User: The target is the outer membrane lipoprotein carrier protein LolA from Bacteroidota, possibly a single domain of it.

Target sequence: MMNPKNLTTFVIIFLSLNVIQAQTKFEKEYRLKNTSVPAKVQAFIDSLPFQEKIKWYFEENNTGNSIEAKFKSDKIRYSVEFDTAGNIQDIEKEIHWTDMPASTQSRITAHLNTGYGYHKIQKIQIQYSGSSDDLINFINKKNTKNITIRYEIIVKTRLIRKVSLFEMTFDENGQHLNTAEIRFKNTDNLEY

Starting binder sequence: MTEAEELRDVLQTRQRILADALQEVKEDAGNPLSPDERRELQQIIQKVAESQIRLAEAEAAEQ

Co-folded model of the target and the binder:
Amino acid sequence: MMNPKNLTTFVIIFLSLNVIQAQTKFEKEYRLKNTSVPAKVQAFIDSLPFQEKIKWYFEENNTGNSIEAKFKSDKIRYSVEFDTAGNIQDIEKEIHWTDMPASTQSRITAHLNTGYGYHKIQKIQIQYSGSSDDLINFINKKNTKNITIRYEIIVKTRLIRKVSLFEMTFDENGQHLNTAEIRFKNTDNLEY
Amino acid sequence: MTEAEELRDVLQTRQRILADALQEVKEDAGNPLSPDERRELQQIIQKVAESQIRLAEAEAAEQ
């Protein structure tokens, strides 16, 4: 006869074995010549107040393909992502931990401490999404109306003997939305 | 967001961590767990149990 502690452990392990694993993310990027960038994509970028030279990439990944503009403005790394039809998906910029509201910092910390015993934040990006016009108005005039704000955080963890890299997504209030494991094929997957 | 919704996310996260830990142990089965590693796994299991109980309590309170 199992004692109560052994029965509880058996039930938990049985139920947990049916849990779907975290998504795995693979990425491969290619440089694009400026002449290969669709006119629609160029027009969107030209509507933004950035004068810096843009590095263009075509990205293949397990969720779809994209066109990305990467650049630095005032020492801040930006990434602008479009689908292959040229529709804007999001604008991302790299930020520091202290750039987030204190309450957001606390909720993200609470999530990481929930079960990631050893963890270290590697990179933090704020992501803005919305319609083309709303994003243009946001970047040019700081109007956040109809803009969805999310944080994407790259976290290194150690679990037992395994070191892993995760991309974790949080809403603007720090509520966890998604976690995906990053598996490397080359070092360019995490560069801007 | 409700307390139950937050607790579901916590439970799901802890279950994923447990599944990953068990997979690591299985993949390295020829290398017995150290006392510290065994304690880490036991803590992961305990946290899943705590989350299951907390979520069940929260869902009952919403009824």
């Amino acid at each position: 006869m199992m004692n109560p502690k052994n029965l509880t452990t058996f039930v938990i392990i049985f139920l947990s074995l049916n849990v779907i694993q975290a998504q795995t993310k693979f990425e491969k990027e290619y440089r694009l010549k400026n002449t290969s960038v669709p006119a629609k994509v160029q027009a969107f970028i030209d509507s933004l107040p950035f004068q810096e030279k843009i590095k263009w990439y075509f990205e293949e990944n397990n969720t779809g393909n994209s066109i990305e503009a990467k650049f630095k403005s005032d020492k801040i790394r930006y990434s602008v992502e479009f689908d292959t039809a040229g529709n804007i998906q999001d604008i991302e910029k790299e930020i520091h931990w202290t750039d987030m509201p204190a309450s957001t910092q606390s909720r993200i910390t609470a999530h990481l401490n929930t079960g990631y015993g050893y963890h270290k934040i590697q990179k933090i990006q704020i992501q803005y999404s919305g319609s083309s016009d709303d994003l243009i108005n946001f970047i040019n005039k700081k109007n956040t109306k109809n803009i969805t704000i999310r944080y994407e955080i790259i976290v290194k963890t150690r679990l037992i003997r395994k070191v892993s890299l995760f991309e974790m997504t949080f809403d603007e209030n720090g509520q966890h939305l998604n976690t995906a494991e990053i598996r490397f094929k080359n070092t360019d997957n995490l560069e801007y | 967001m409700t307390e139950a919704e937050e607790l579901r996310d916590v439970l799901q996260t802890r279950q994923r961590i447990l599944a990953d830990a068990l997979q690591e142990v299985k993949e390295d089965a020829g290398n017995p767990l150290s006392p510290d590693e065994r304690r880490e796994l036991q803590q992961i299991i305990q946290k899943v149990a705590e989350s299951q109980i907390r979520l069940a309590e929260a869902e009952a309170a919403e009824q």

Model: All structures and binding effects here are computed estimates that only experiments could confirm.

User: After E24N, how well does this binder bind?

Model: Better than before, by prediction. In the binder's first helix, Glu24 lies against the target's Ile160, Arg161 and Lys162. The shorter Asn24 stays against Lys162 and donates a hydrogen bond to the backbone of target Leu159. A charged glutamate cannot act as a donor, which may explain the gain. This design becomes the baseline.

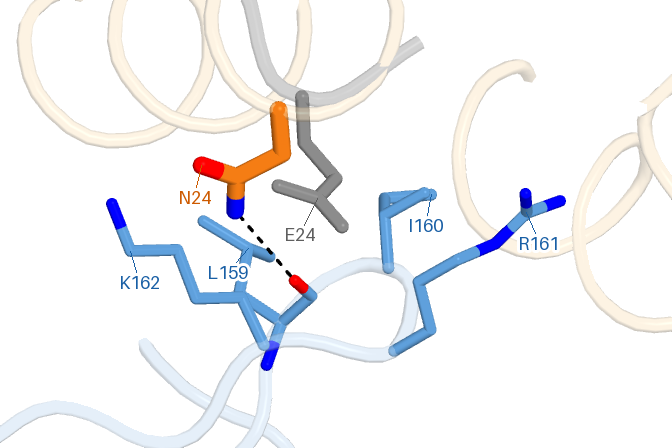
E24N beside target Leu159, Ile160, Arg161 and Lys162, with the old side chain gray, the new one orange and target residues blue. In every panel, a dashed line is a polar contact in that particular model; the discussion ignores those that don't recur across predictions.

User: Is R16F affinity-enhancing, affinity-reducing or affinity-neutral?

Model: Affinity-reducing, in the prediction. Phe16, in the first helix, keeps the arginine's contacts with target Ala22 and Thr179 and adds Phe166. However, binder Glu6 loses its salt bridge to target Arg107, and binder Asp20 ends up near the like-charged target Glu181. Those changes may outweigh the aromatic contact, and Arg16 stays.

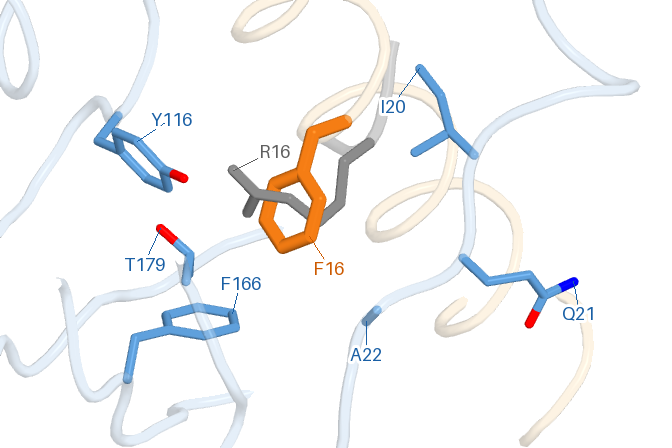
R16F with target Ala22, Phe166 and Thr179.

User: What happens to binding if we go with I17P?

Model: It is predicted to improve. Ile17, in the first helix, touches target Gly115, Tyr116 and Leu159. Proline keeps Gly115 and Tyr116, while binder Ile44 from the second helix takes over at Leu159. The compact ring may let the helices settle differently, although binder Met1, Glu6 and Asp9 lose contacts. Pro17 joins the baseline.

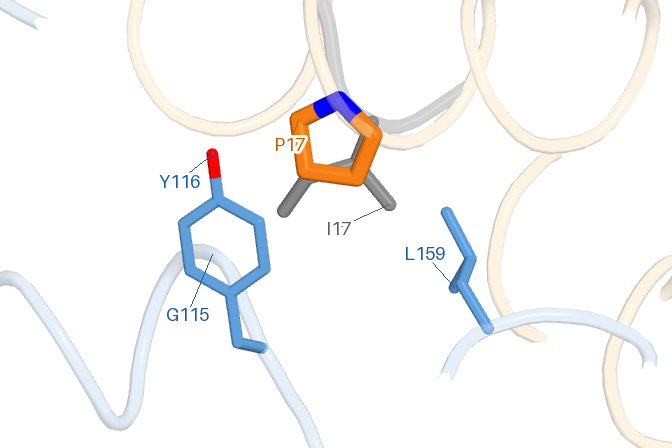
I17P with target Gly115, Tyr116 and Leu159.

User: How would you describe the impact of P17R on binding?

Model: The predicted impact is negative. Arginine reaches target Leu159 as well as Gly115 and Tyr116, as isoleucine does, and binder Ile44 loses its contact with Leu159. Both larger residues fare worse than proline, suggesting that this spot suits a compact side chain. Pro17 stays.

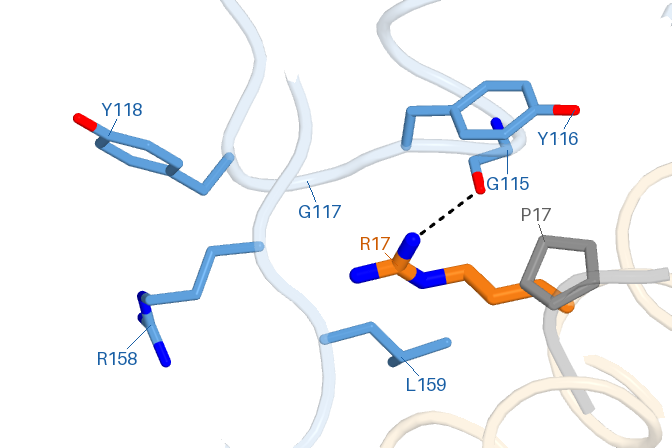
P17R with target Gly115, Tyr116 and Leu159.

User: After R16F on the current baseline, how well does the binder bind?

Model: Less well, according to the prediction. With Pro17 present, Arg16 rests against target Phe166 and Thr179 and hydrogen-bonds to the Thr179 backbone. Phenylalanine gives all that up and touches only target Ala22, a plausible reason for the decline. The mutation is dropped.

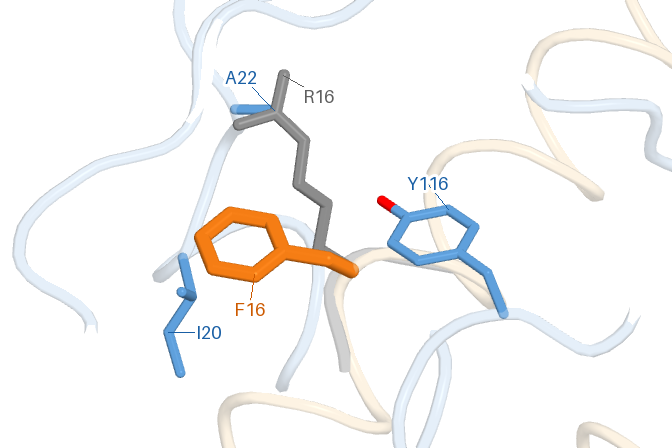
R16F with target Ile20, Ala22 and Tyr116.

User: How would you categorise A21W?

Model: As strongly affinity-reducing, by prediction. Ala21, in the first helix, sits against target Leu159. With tryptophan, the binder cannot be placed reliably on the target, so its contacts are unknown. The large ring probably cannot fit where a methyl group does, and Ala21 stays.

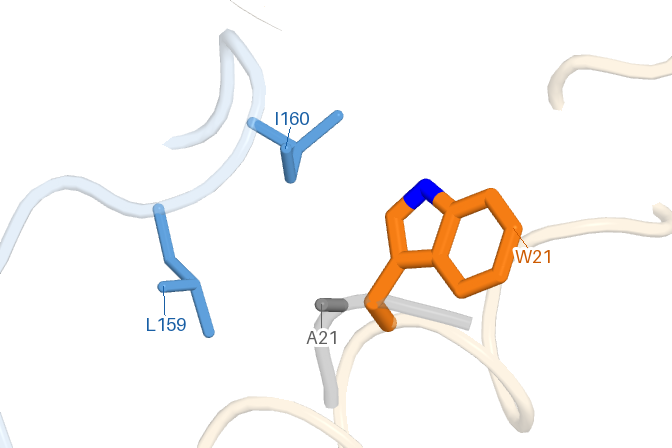
A21W overlaid on the earlier pose, beside target Leu159 and Ile160.

User: What happens to binding with A4V?

Model: Predicted binding is roughly unchanged. Position 4 lies near the start of the first helix, and neither alanine nor valine engages the target consistently. The baseline keeps Ala4.

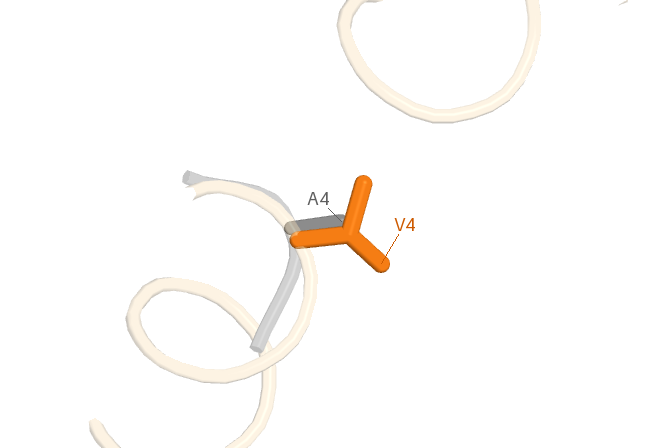
A4V, with no target residue close enough to draw.

User: What is the impact of L22M+E27D+D28L+E40S?

Model: The prediction is strongly negative, with no dependable bound arrangement. In the baseline, binder Leu22 has no regular target partner, but Glu27 forms a salt bridge with target Lys162, and Asp28 in the binder's loop forms one with Arg161. Glu40, in the second helix, hydrogen-bonds to the backbone of target Ile160. Shortening or removing these acids could loosen the hold on this positively charged stretch, though no single mutation can be blamed. None is kept.

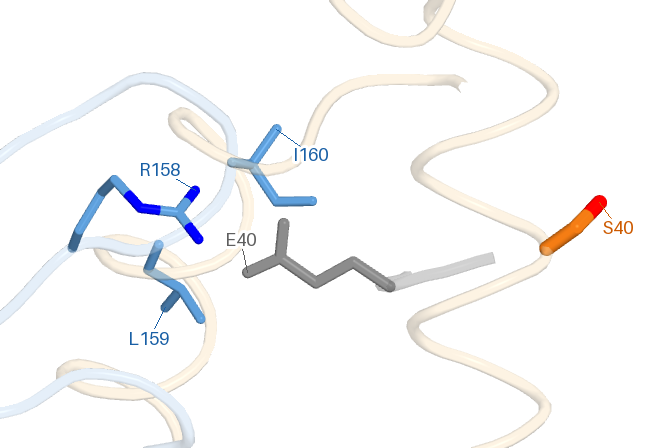
E40S overlaid on the earlier pose, beside target Arg158, Leu159 and Ile160.

User: After V48I, how well does the binder bind?

Model: It is expected to bind less well. Neither side chain at this second-helix position keeps a lasting contact with the target. Elsewhere, binder Arg14 gains a hydrogen bond to the backbone of target Thr114, while binder Ile44 leaves target Leu159. Any effect seems indirect, and the contacts do not clearly explain it. Val48 stays.

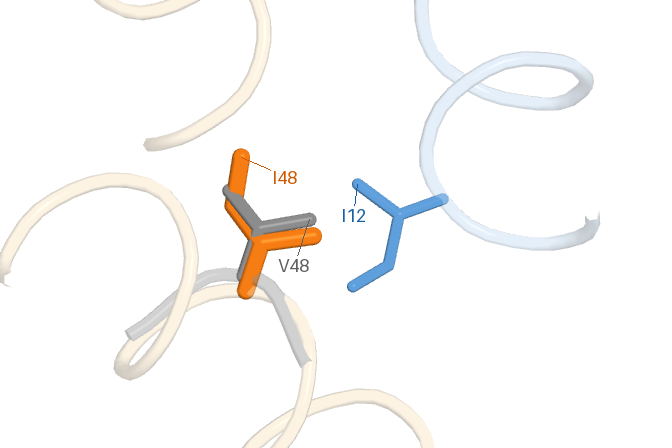
V48I near target Ile12.

User: Which category does P32E fall into?

Model: Affinity-neutral, as modelled. This loop residue hydrogen-bonds to target Arg161 through its backbone, which glutamate does as well as proline. Binder Asn31 loses its own backbone bond to Arg161, while binder Asp20 gains a hydrogen bond to target Tyr116, perhaps evening things out. Pro32 stays.

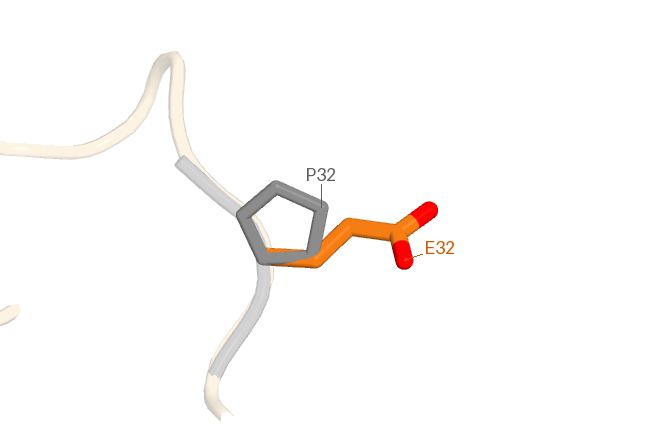
P32E, with no target residue near enough to be shown.

User: What happens if we go with R14K+L22A+D28S+I44Q?

Model: Predicted binding gets weaker. Binder Lys14 still touches target Thr114, and position 22 remains without a regular partner. Ser28 stays against target Arg161 but cannot form the aspartate's salt bridge, and Gln44 puts a polar group where isoleucine meets the hydrophobic target Leu159. Either could hurt despite a few new contacts elsewhere, but their effects cannot be separated. The baseline stands.

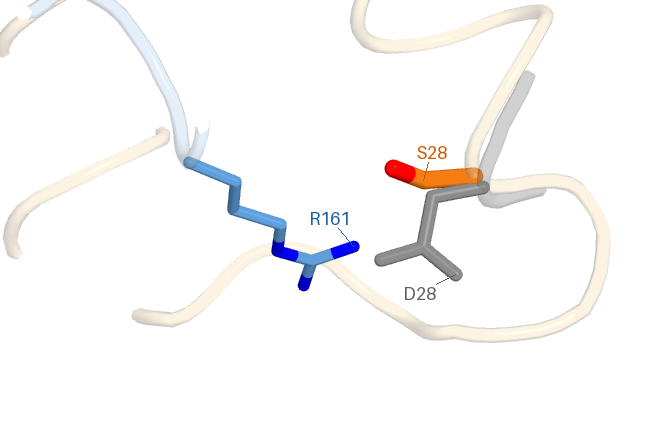
D28S beside target Arg161.

User: How would you describe the impact of R16F+D20V+V25I+I44M?

Model: Positive, going by the prediction. Phe16 loses the arginine's backbone hydrogen bond but lies against target Ile20, Gln23, Phe166 and Thr179. Further along the first helix, Val20 settles against target Leu159 and Phe166, which aspartate only grazes, and Ile25 makes fuller contact with target Ile160 than valine does. Met44 largely withdraws from Leu159, which binder Pro17 now touches, and binder Ala21 shifts to Ile160.

The result looks like a more continuous hydrophobic face. R16F alone is unfavorable in both baselines containing Asp20, so it may need a nonpolar neighbor, but no mutation can be credited individually. All four enter the baseline.

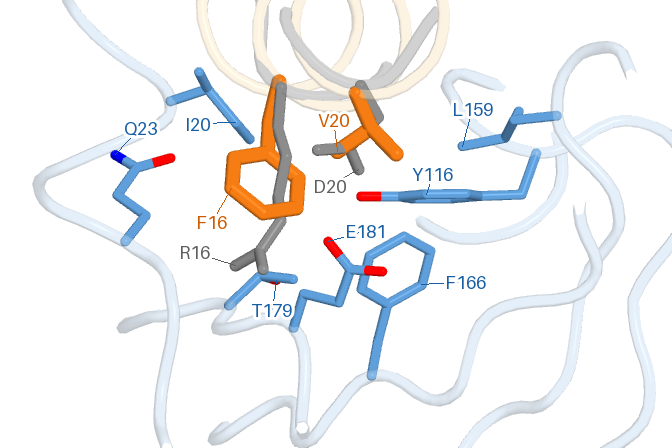
R16F and D20V with target Ile20, Gln23, Leu159, Phe166 and Thr179.

User: After A19M, how well does the binder bind?

Model: About as well as before, by prediction. Ala19, in the first helix, touches target Ile20, and methionine extends to target Ser16 and Leu17 too. The extra contact brings no clear benefit, perhaps because it ties down a flexible side chain. Ala19 stays.

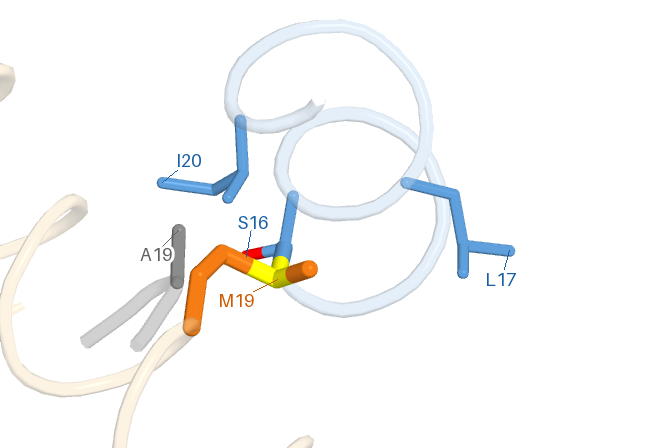
A19M with target Ser16, Leu17 and Ile20.

User: How would you categorise D9E+F16H+D36A+Q46R?

Model: It is computed to be affinity-reducing. In the first helix, Glu9 trades a faint contact with target His176 for a hydrogen bond to Gln175. His16 keeps target Phe166 and Thr179 and hydrogen-bonds to Tyr116, but loses Ile20 and Gln23. Binder positions 36 and 46, in the second helix, have no consistent target partner before or after. The smaller, more polar ring at 16 is a plausible cause, though it is not isolated. The baseline stands.

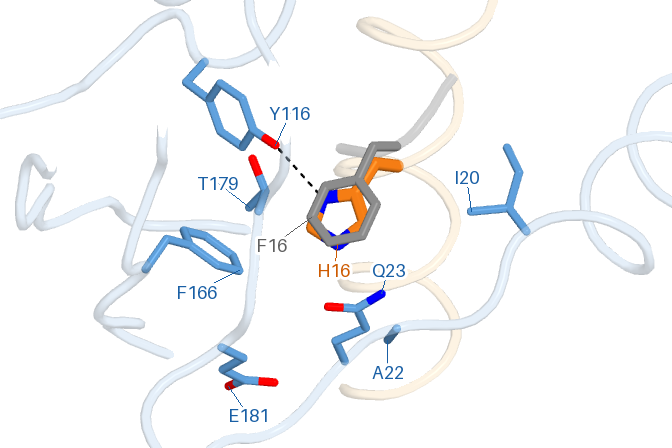
F16H with target Ile20, Gln23, Tyr116, Phe166 and Thr179.

User: What happens to binding with V20P?

Model: It is predicted to get much weaker. Val20 sits against target Leu159 and Phe166, whereas proline loses both and only brushes Glu181. Binder Glu40 regains a hydrogen bond to the backbone of target Ile160, evidently too little to compensate. A second proline so near binder Pro17 may also distort the helix. Val20 stays.

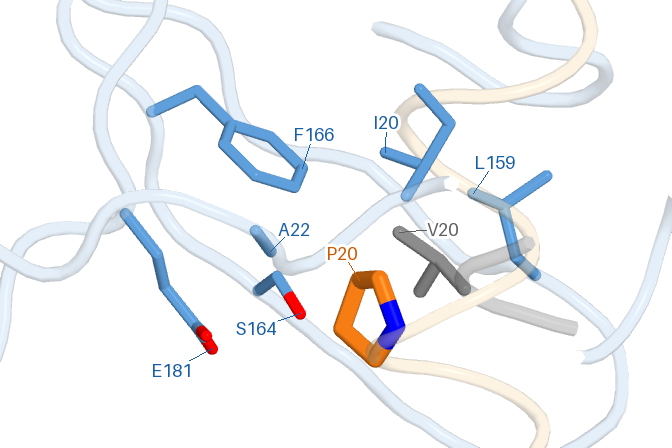
V20P with target Leu159, Phe166 and Glu181.

User: Which design is best overall, and what does this target want?

Model: The best carries R16F+I17P+D20V+E24N+V25I+I44M. Its predicted binding is far better than the starting binder's, and its interface is modelled with confidence.

Final sequence: MTEAEELRDVLQTRQFPLAVALQNIKEDAGNPLSPDERRELQQMIQKVAESQIRLAEAEAAEQ

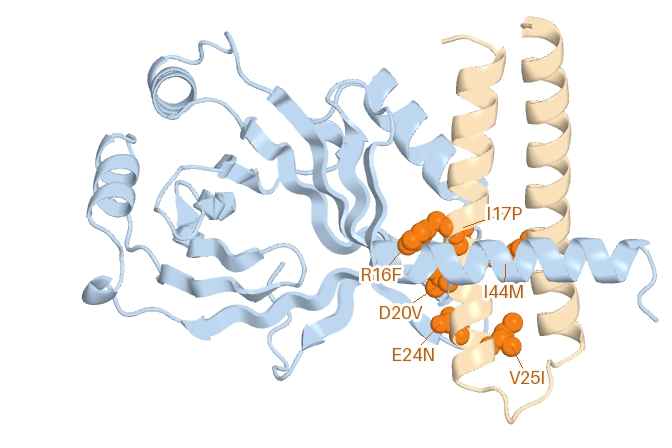
The whole final complex, with the target pale blue, the binder pale orange and side chains that differ from the start as orange spheres.

The predictions favor a hydrophobic face on the binder's first helix. Phe16, Val20 and Ile25, introduced together, cover target Ile20, Phe166, Leu159 and Ile160. Compact residues suit the spaces between them, with Pro17 against target Gly115 and Tyr116, and Ala21 beside Ile160.

Next to that face, they favor a hydrogen-bond donor, binder Asn24, for the backbone of target Leu159. Acidic residues complete the interface: binder Glu27 pairs with target Lys162 and Arg183, and binder Asp28 and Glu37 with target Arg161, which the binder's loop backbone also holds.

The predictions argue against long side chains at binder position 17, a bulky ring at 21, proline at 20, and Phe16 while Asp20 remains. Combinations that remove the charge at 28 or put histidine at 16 also fare worse, while the mutations tried at 4, 19 and 32 make little difference.